Target, a putative quinol monooxygenase from Flavobacteriaceae: MKVYISAIITSKPEFQDEVREALMDLVKATQQEEACILYDLHQDIDDGNRFLFYEIWEDQEGLDKHNQMPHIKTFQAFSQGKLQVPVMVYKAMKI

Starting nanobody (VHH), numbered sequentially along the chain: DVQLVESGGGLVQAGGSLRLSCAASGFTLSDTLMYWGRQAPGKGREWVSGIFPSGNRTAYASSVKGRFTISRDNAKNTLYLQMNNLKPEDTALYYCVKQDRNTDEDSGKKGIYEYWGQGTQVTVSS

Co-folded model of the target and the binder:
Amino acid sequence: MKVYISAIITSKPEFQDEVREALMDLVKATQQEEACILYDLHQDIDDGNRFLFYEIWEDQEGLDKHNQMPHIKTFQAFSQGKLQVPVMVYKAMKI
Amino acid sequence: DVQLVESGGGLVQAGGSLRLSCAASGFTLSDTLMYWGRQAPGKGREWVSGIFPSGNRTAYASSVKGRFTISRDNAKNTLYLQMNNLKPEDTALYYCVKQDRNTDEDSGKKGIYEYWGQGTQVTVSS
Repeated sequence: MKVYISAIITSKPEFQDEVREALMDLVKATQQEEACILYDLHQDIDDGNRFLFYEIWEDQEGLDKHNQMPHIKTFQAFSQGKLQVPVMVYKAMKI
Repeated sequence: DVQLVESGGGLVQAGGSLRLSCAASGFTLSDTLMYWGRQAPGKGREWVSGIFPSGNRTAYASSVKGRFTISRDNAKNTLYLQMNNLKPEDTALYYCVKQDRNTDEDSGKKGIYEYWGQGTQVTVSS
């Protein structure tokens, strides 16, 4: 069963550029994962600190494997102290 | 052929320092995410530190942050881990890891494959 994810990363203003670059690297690595169907990153036009992911995964096992990948761990550690709020993740169904 | 050869491990007293090296061949180090992992006796593998392909963006596990520094020398195609203020709990086999794309042309299947070095032992005595 496909898994649909929307996620919001909100950087602190002083770290916006660093976070954007790290997220772009994360996209490149994640798109190589076998279970990754879609991994799109957008920056909010009205608030440049806000980054929006839309993701589609082959199944829950693939998403679970993704969350344990080194590129995810590297981003999580890199982002400490650089986000306004914790990453918000929404698992959804298509309607 | 992708090869990763770790070196620089050894026996060191608590509070001491070691610099690990990972000599890479068969690929361009700066085009891929690299990380150091470690495995203490009787424990699972632990991610220690990573470096993104672009820029100088590095990250550390909370247990080593402020004591360890990951870096790379692209001209020598070598990854480094500078370990300072070593503690007995840092005792482990340390290895560098390269991620690679695993594409099967016949099926069009994609995936990630990891190349691991043989590891270099770090032993910290109290």

All structures and binding effects here are model predictions, so experiments could show something different.

## Step 1: L33P

With L33P in CDR1, predicted binding is weaker. The nanobody's Leu33 rests against the target's His71, whereas the proline variant cannot be placed reliably. Proline shortens the side chain and restricts the backbone, and either could matter. The starting design remains the reference, the best so far.

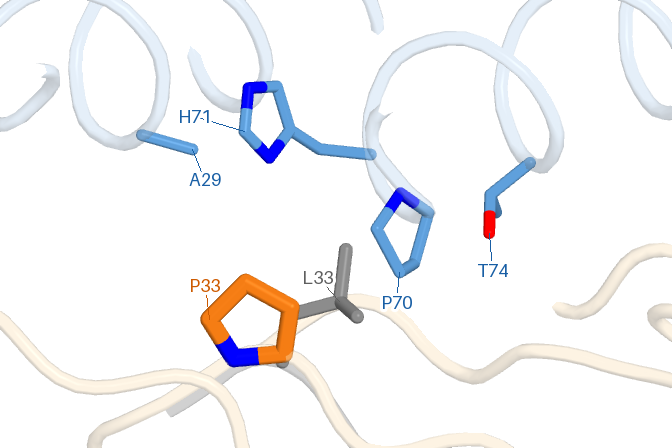
L33P near target Ala29, Pro70, His71 and Thr74, with the old side chain in gray, the new one in orange and target residues in blue. Throughout, dashed lines are the polar contacts of just the one model drawn; the description keeps to bonds found in a majority of the models.

## Step 2: P53D, T58K, R101W

P53D and T58K in CDR2, with R101W in CDR3, are predicted to be neutral and are not kept. Pro53 lies against target Asp25, so aspartate brings like charges together. Residue 58 only grazes target Phe78 either way. Trp101 extends arginine's contact with target Gln32 to Lys28 and Ala29, while the nanobody's Phe52 loses target Phe75. Gains and losses may cancel.

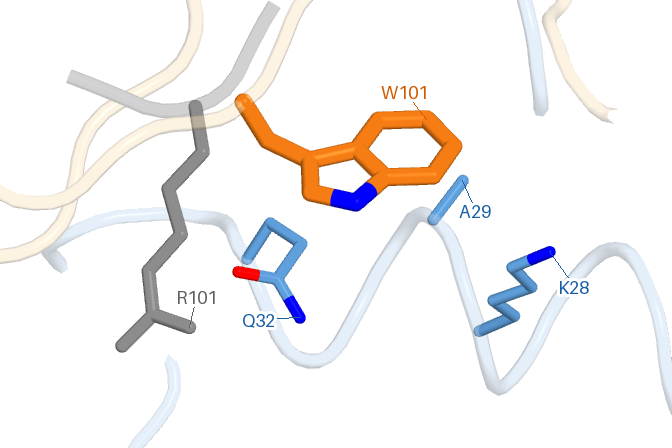
R101W beside target Lys28, Ala29 and Gln32.

## Step 3: F52H, S54L, Q99Y

Combining F52H and S54L in CDR2 with Q99Y in CDR3 ranks worse, so the reference stays. Phe52 originally touches target Asp25, Thr74 and Phe75, while Ser54 hydrogen-bonds to target Asp25 and Gln99 to target His71. The variant has no dependable binding mode. Leucine cannot replace serine's hydroxyl, but no single mutation can be blamed.

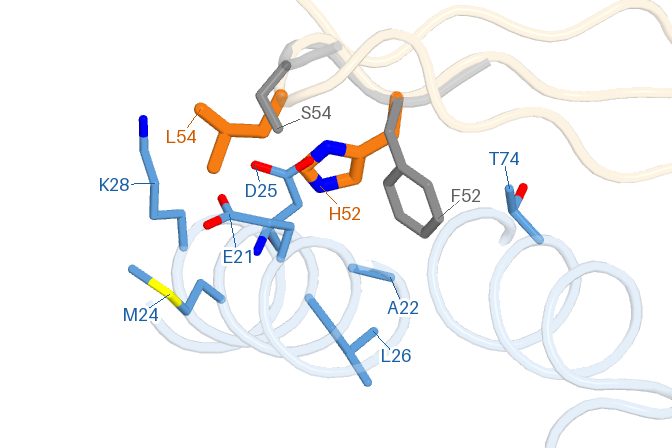
F52H and S54L, overlaid on the earlier pose, near target Ala22, Asp25 and Thr74.

## Step 4: G50D

G50D in CDR2 is expected to hurt and is dropped. Gly50 just brushes target Thr74, and with aspartate the placement becomes uncertain. There may be little room for a side chain here, particularly a charged one that needs water around it.

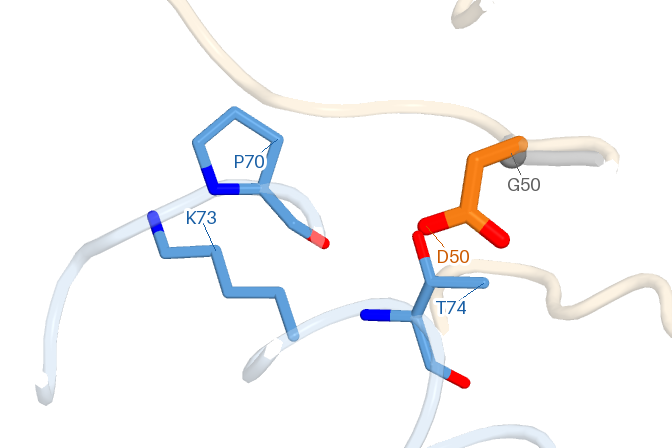
G50D, overlaid on the earlier pose, near target Pro70, Lys73 and Thr74.

## Step 5: N102T

N102T in CDR3 leaves predicted binding about the same and is not adopted. Neither residue touches the target consistently. Nearby, Lys110 and Gly111 lose their hydrogen bonds to the backbones of target Cys36 and Gln32, respectively, without an evident cost.

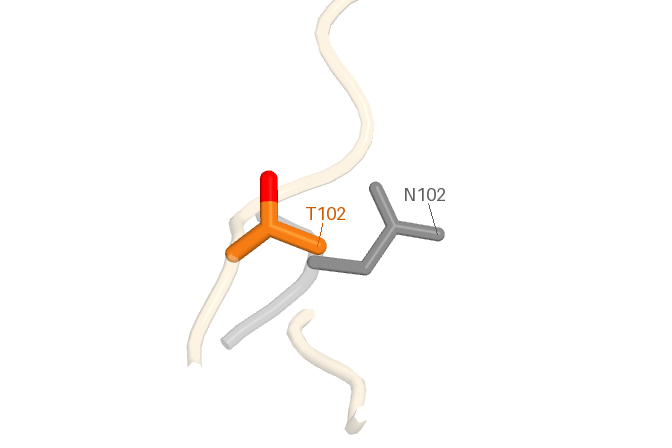
N102T, with no target residue close enough to draw.

## Step 6: F52L

F52L in CDR2 is predicted to be neutral. Leucine keeps the contact with target Thr74 and trades Asp25 and Phe75 for Ala22, while the nanobody's Ser54 gains a backbone hydrogen bond to target Asp25. A smaller hydrophobic side chain appears sufficient, though the reference does not change.

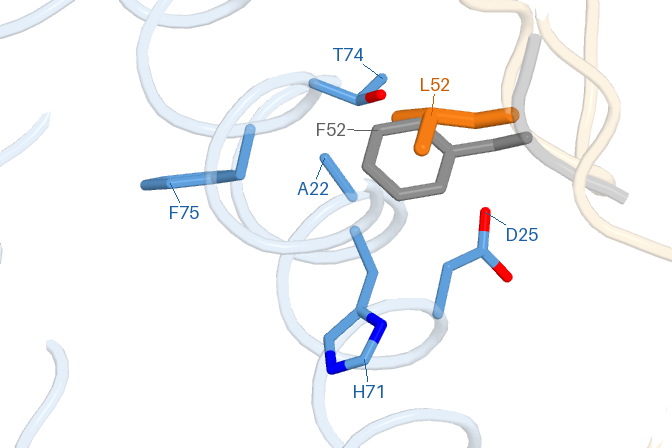
F52L among target Ala22, Asp25, Thr74 and Phe75.

## Step 7: F52L, R101G, E114D

F52L together with the CDR3 mutations R101G and E114D ranks better and becomes the reference. Leu52 again meets target Ala22 and Thr74, and Ser54 again gains its backbone bond. Gly101 gives up most of arginine's contact with target Gln32, and residue 114 only skims target Pro70 before and after.

Since F52L alone is neutral, the gain seems to need one or both CDR3 mutations, but the contacts do not explain it.

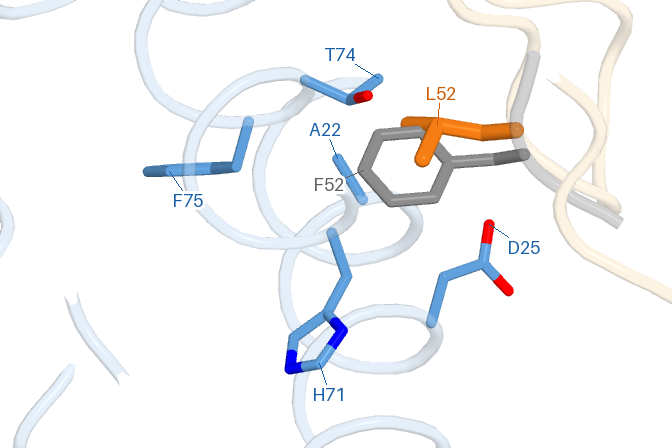
F52L in the triple variant, near target Ala22, Asp25, Thr74 and Phe75.

## Step 8: D100E

The CDR3 mutation D100E makes no real difference to predicted binding and is left out. Neither side chain has a lasting contact with the target and the charge is conserved, so the interface probably changes little.

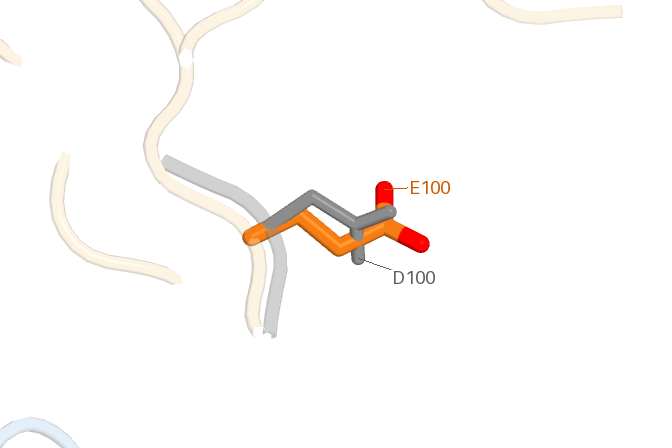
D100E, with no target residue in drawing range.

## Step 9: S54K, A59R, I112M

S54K and A59R in CDR2, plus I112M in CDR3, are predicted to be strongly deleterious and are discarded. In the reference, Ser54 hydrogen-bonds to target Asp25, Ala59 nestles against target Thr74, Ala77 and Phe78, and Ile112 touches target Gln32 and Glu33. No convincing complex emerges for the variant. Arginine may crowd alanine's snug site and lysine may disrupt serine's bonding, but these effects are not separated.

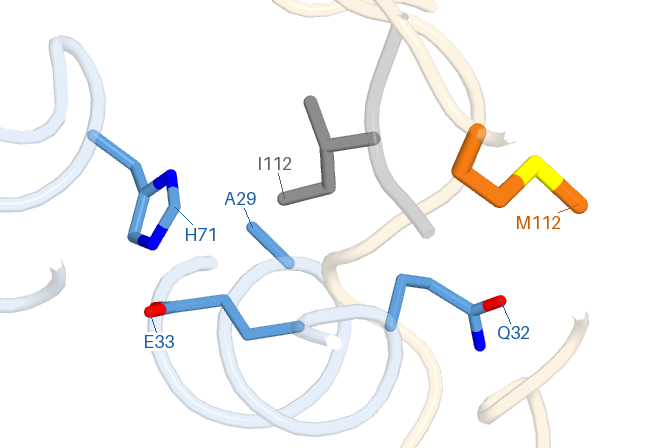
I112M, overlaid on the earlier pose, near target Gln32, Glu33 and His71.

## Step 10: P53K

Predicted binding is weaker with P53K in CDR2, so proline stays. Pro53 leans on target Asp25, and although lysine could in principle form a salt bridge there, the variant's position is unresolved. Aspartate is tolerated in the step 2 combination, so proline is not indispensable. Lysine's length, or repulsion from nearby target Lys28, might be the problem.

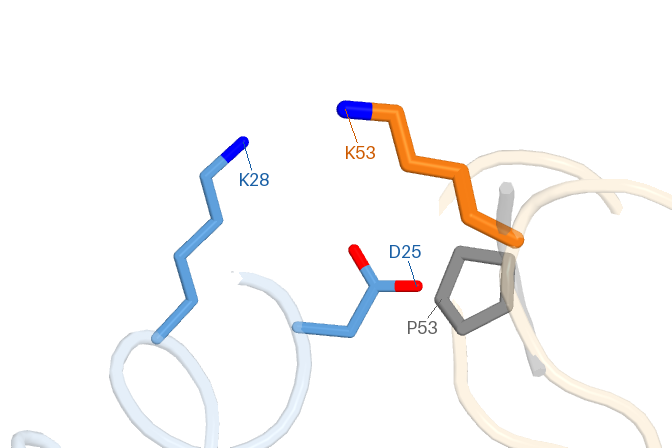
P53K beside target Asp25 and Lys28.

## Step 11: N56G

N56G in CDR2 ranks far better and becomes the reference. Residue 56 makes no consistent target contact in either form. However, the neighboring Arg57 gains contact with target Glu18, and Gln99 now rests against target His71. Glycine allows backbone angles that other residues find costly, so it may let the loop settle more favorably.

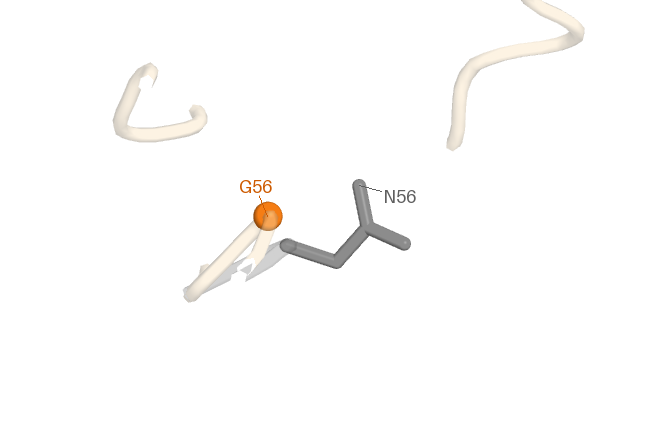
N56G, with no target residue near enough to show.

## Step 12: I112V

I112V in CDR3 is expected to hurt, and isoleucine is retained. Both residues touch target Gln32 and Glu33, so the contacts offer no clear explanation. Valine is one carbon smaller and may simply fill the space less well.

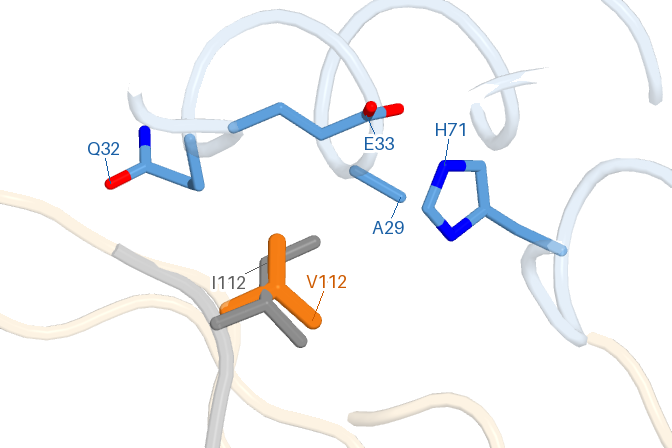
I112V near target Ala29, Gln32, Glu33 and His71.

## Step 13: G101L

G101L in CDR3 is predicted to be beneficial and is carried forward as the reference. Where glycine hardly reaches target Gln32, leucine lies against both Gln32 and Ala29. Covering this helix surface with a nonpolar side chain plausibly outweighs the loss of Gln99's packing against target His71 and Lys110's against target Glu33. Tryptophan reaches the same patch in step 2, where accompanying mutations obscure its effect.

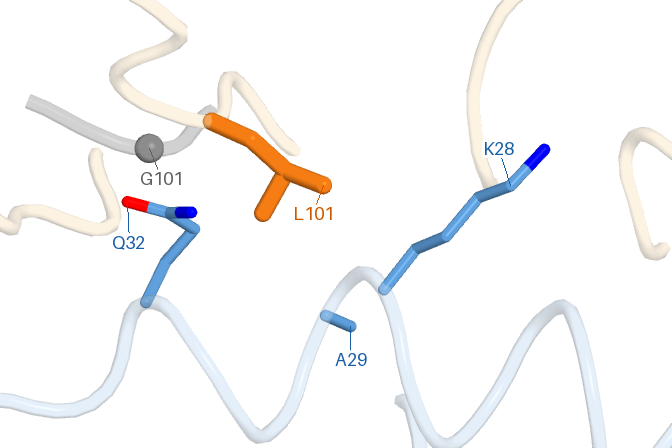
G101L beside target Lys28, Ala29 and Gln32.

## Step 14: L52F

The CDR2 reversion L52F ranks worse, so leucine stays. Phenylalanine keeps target Ala22 and Thr74 and adds Asp25, Phe75 and Phe78, showing that more contact need not mean a better prediction. The two residues rank alike in step 6, so the preference for leucine seems to depend on the mutations made since.

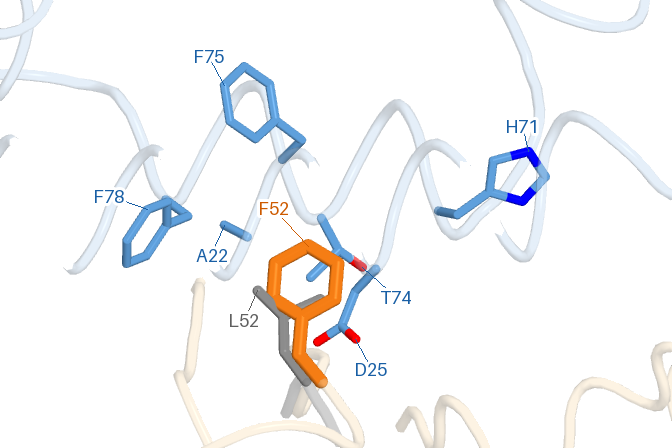
L52F among target Ala22, Asp25, Thr74, Phe75 and Phe78.

## Step 15: I112V

On the current reference, I112V is predicted to be neutral and is not taken up. Ile112 now also reaches target Met69, which valine loses while keeping Gln32 and Glu33. Meanwhile, the nanobody's Thr103 gains a hydrogen bond to target Gln32, and Lys110 regains target Glu33. These adjustments may offset the smaller side chain in a way not seen in step 12.

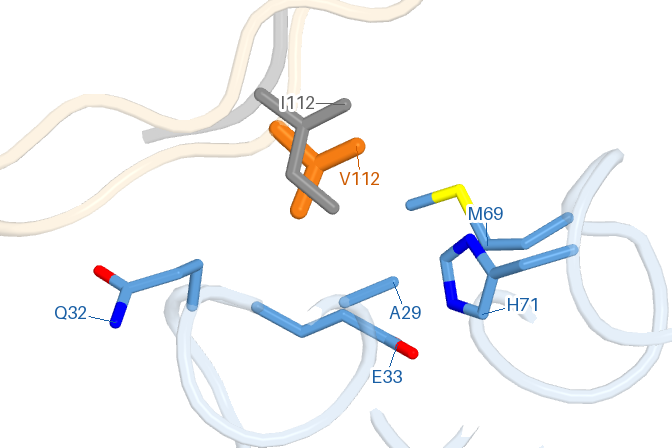
I112V near target Gln32, Glu33 and Met69.

## Step 16: G111L

With G111L in CDR3, predicted binding is much weaker, and glycine stays. Gly111 forms a backbone-to-backbone hydrogen bond with target Gln32, whereas leucine makes only glancing contact. That bond also disappears in step 5 without a penalty, so its loss is unlikely to be the whole reason. Leucine probably crowds the site or distorts the loop.

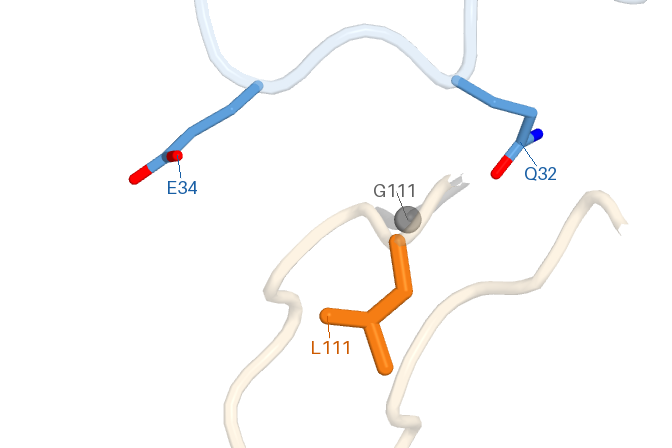
G111L beside target Gln32 and Glu34.

## Step 17: Y35V, P53F, K110R

Y35V in CDR1, P53F in CDR2 and K110R in CDR3 together rank far worse and are dropped. In the reference, Tyr35 touches target Pro70, Pro53 touches target Asp25, and Lys110 lies along target Gln32 while hydrogen-bonding to the Cys36 backbone. The variant cannot be positioned with confidence. Valine's shorter reach, phenylalanine's bulk and arginine's different bonding geometry could each contribute.

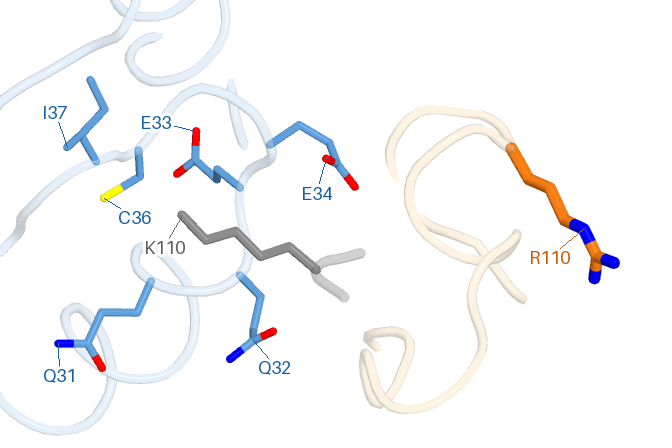
K110R, overlaid on the earlier pose, near target Gln32, Glu33, Glu34 and Cys36.

## The final design

The best design overall comes from step 13 and carries F52L, N56G, R101L and E114D. It ranks far better than the start, with a confidently predicted interface.

Final sequence: DVQLVESGGGLVQAGGSLRLSCAASGFTLSDTLMYWGRQAPGKGREWVSGILPSGGRTAYASSVKGRFTISRDNAKNTLYLQMNNLKPEDTALYYCVKQDLNTDEDSGKKGIYDYWGQGTQVTVSS

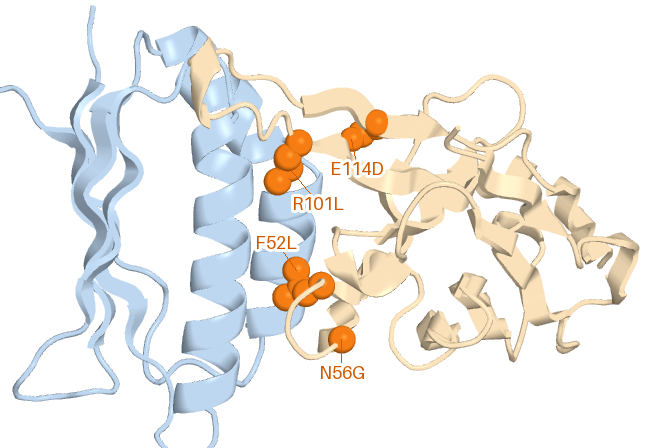
The final complex, with the target in pale blue, the nanobody in pale orange and side chains that differ from the start as orange spheres.

## What the predictions favor

Against the target's Pro70 to Phe78 helix, the predictions favor largely nonpolar surfaces, supplied by the nanobody's Leu33, Tyr35, framework Trp47, Leu52 and small Ala59. Gln99 adds a hydrogen bond to target His71. Several of these positions are tested only in combination or not at all, so their requirements are less certain.

The target's acidic patch is met by CDR2, with Pro53 against Asp25, Ser54 hydrogen-bonding to it, and Arg57 touching Glu18 and forming a salt bridge with Glu21. Glycine at 56 gives a large predicted gain, apparently indirectly.

Around target Gln32, the predictions favor hydrophobic Leu101 and Ile112, with valine at 112 neutral at best. Gly111 lets the backbone approach closely, and Lys110 bonds to the backbone of target Cys36.

The mutations to avoid are proline at 33, aspartate at 50, lysine at 53, leucine at 111 and, in the final background, phenylalanine at 52. Fit and loop shape appear to count for more than added bulk or a charge that merely looks complementary.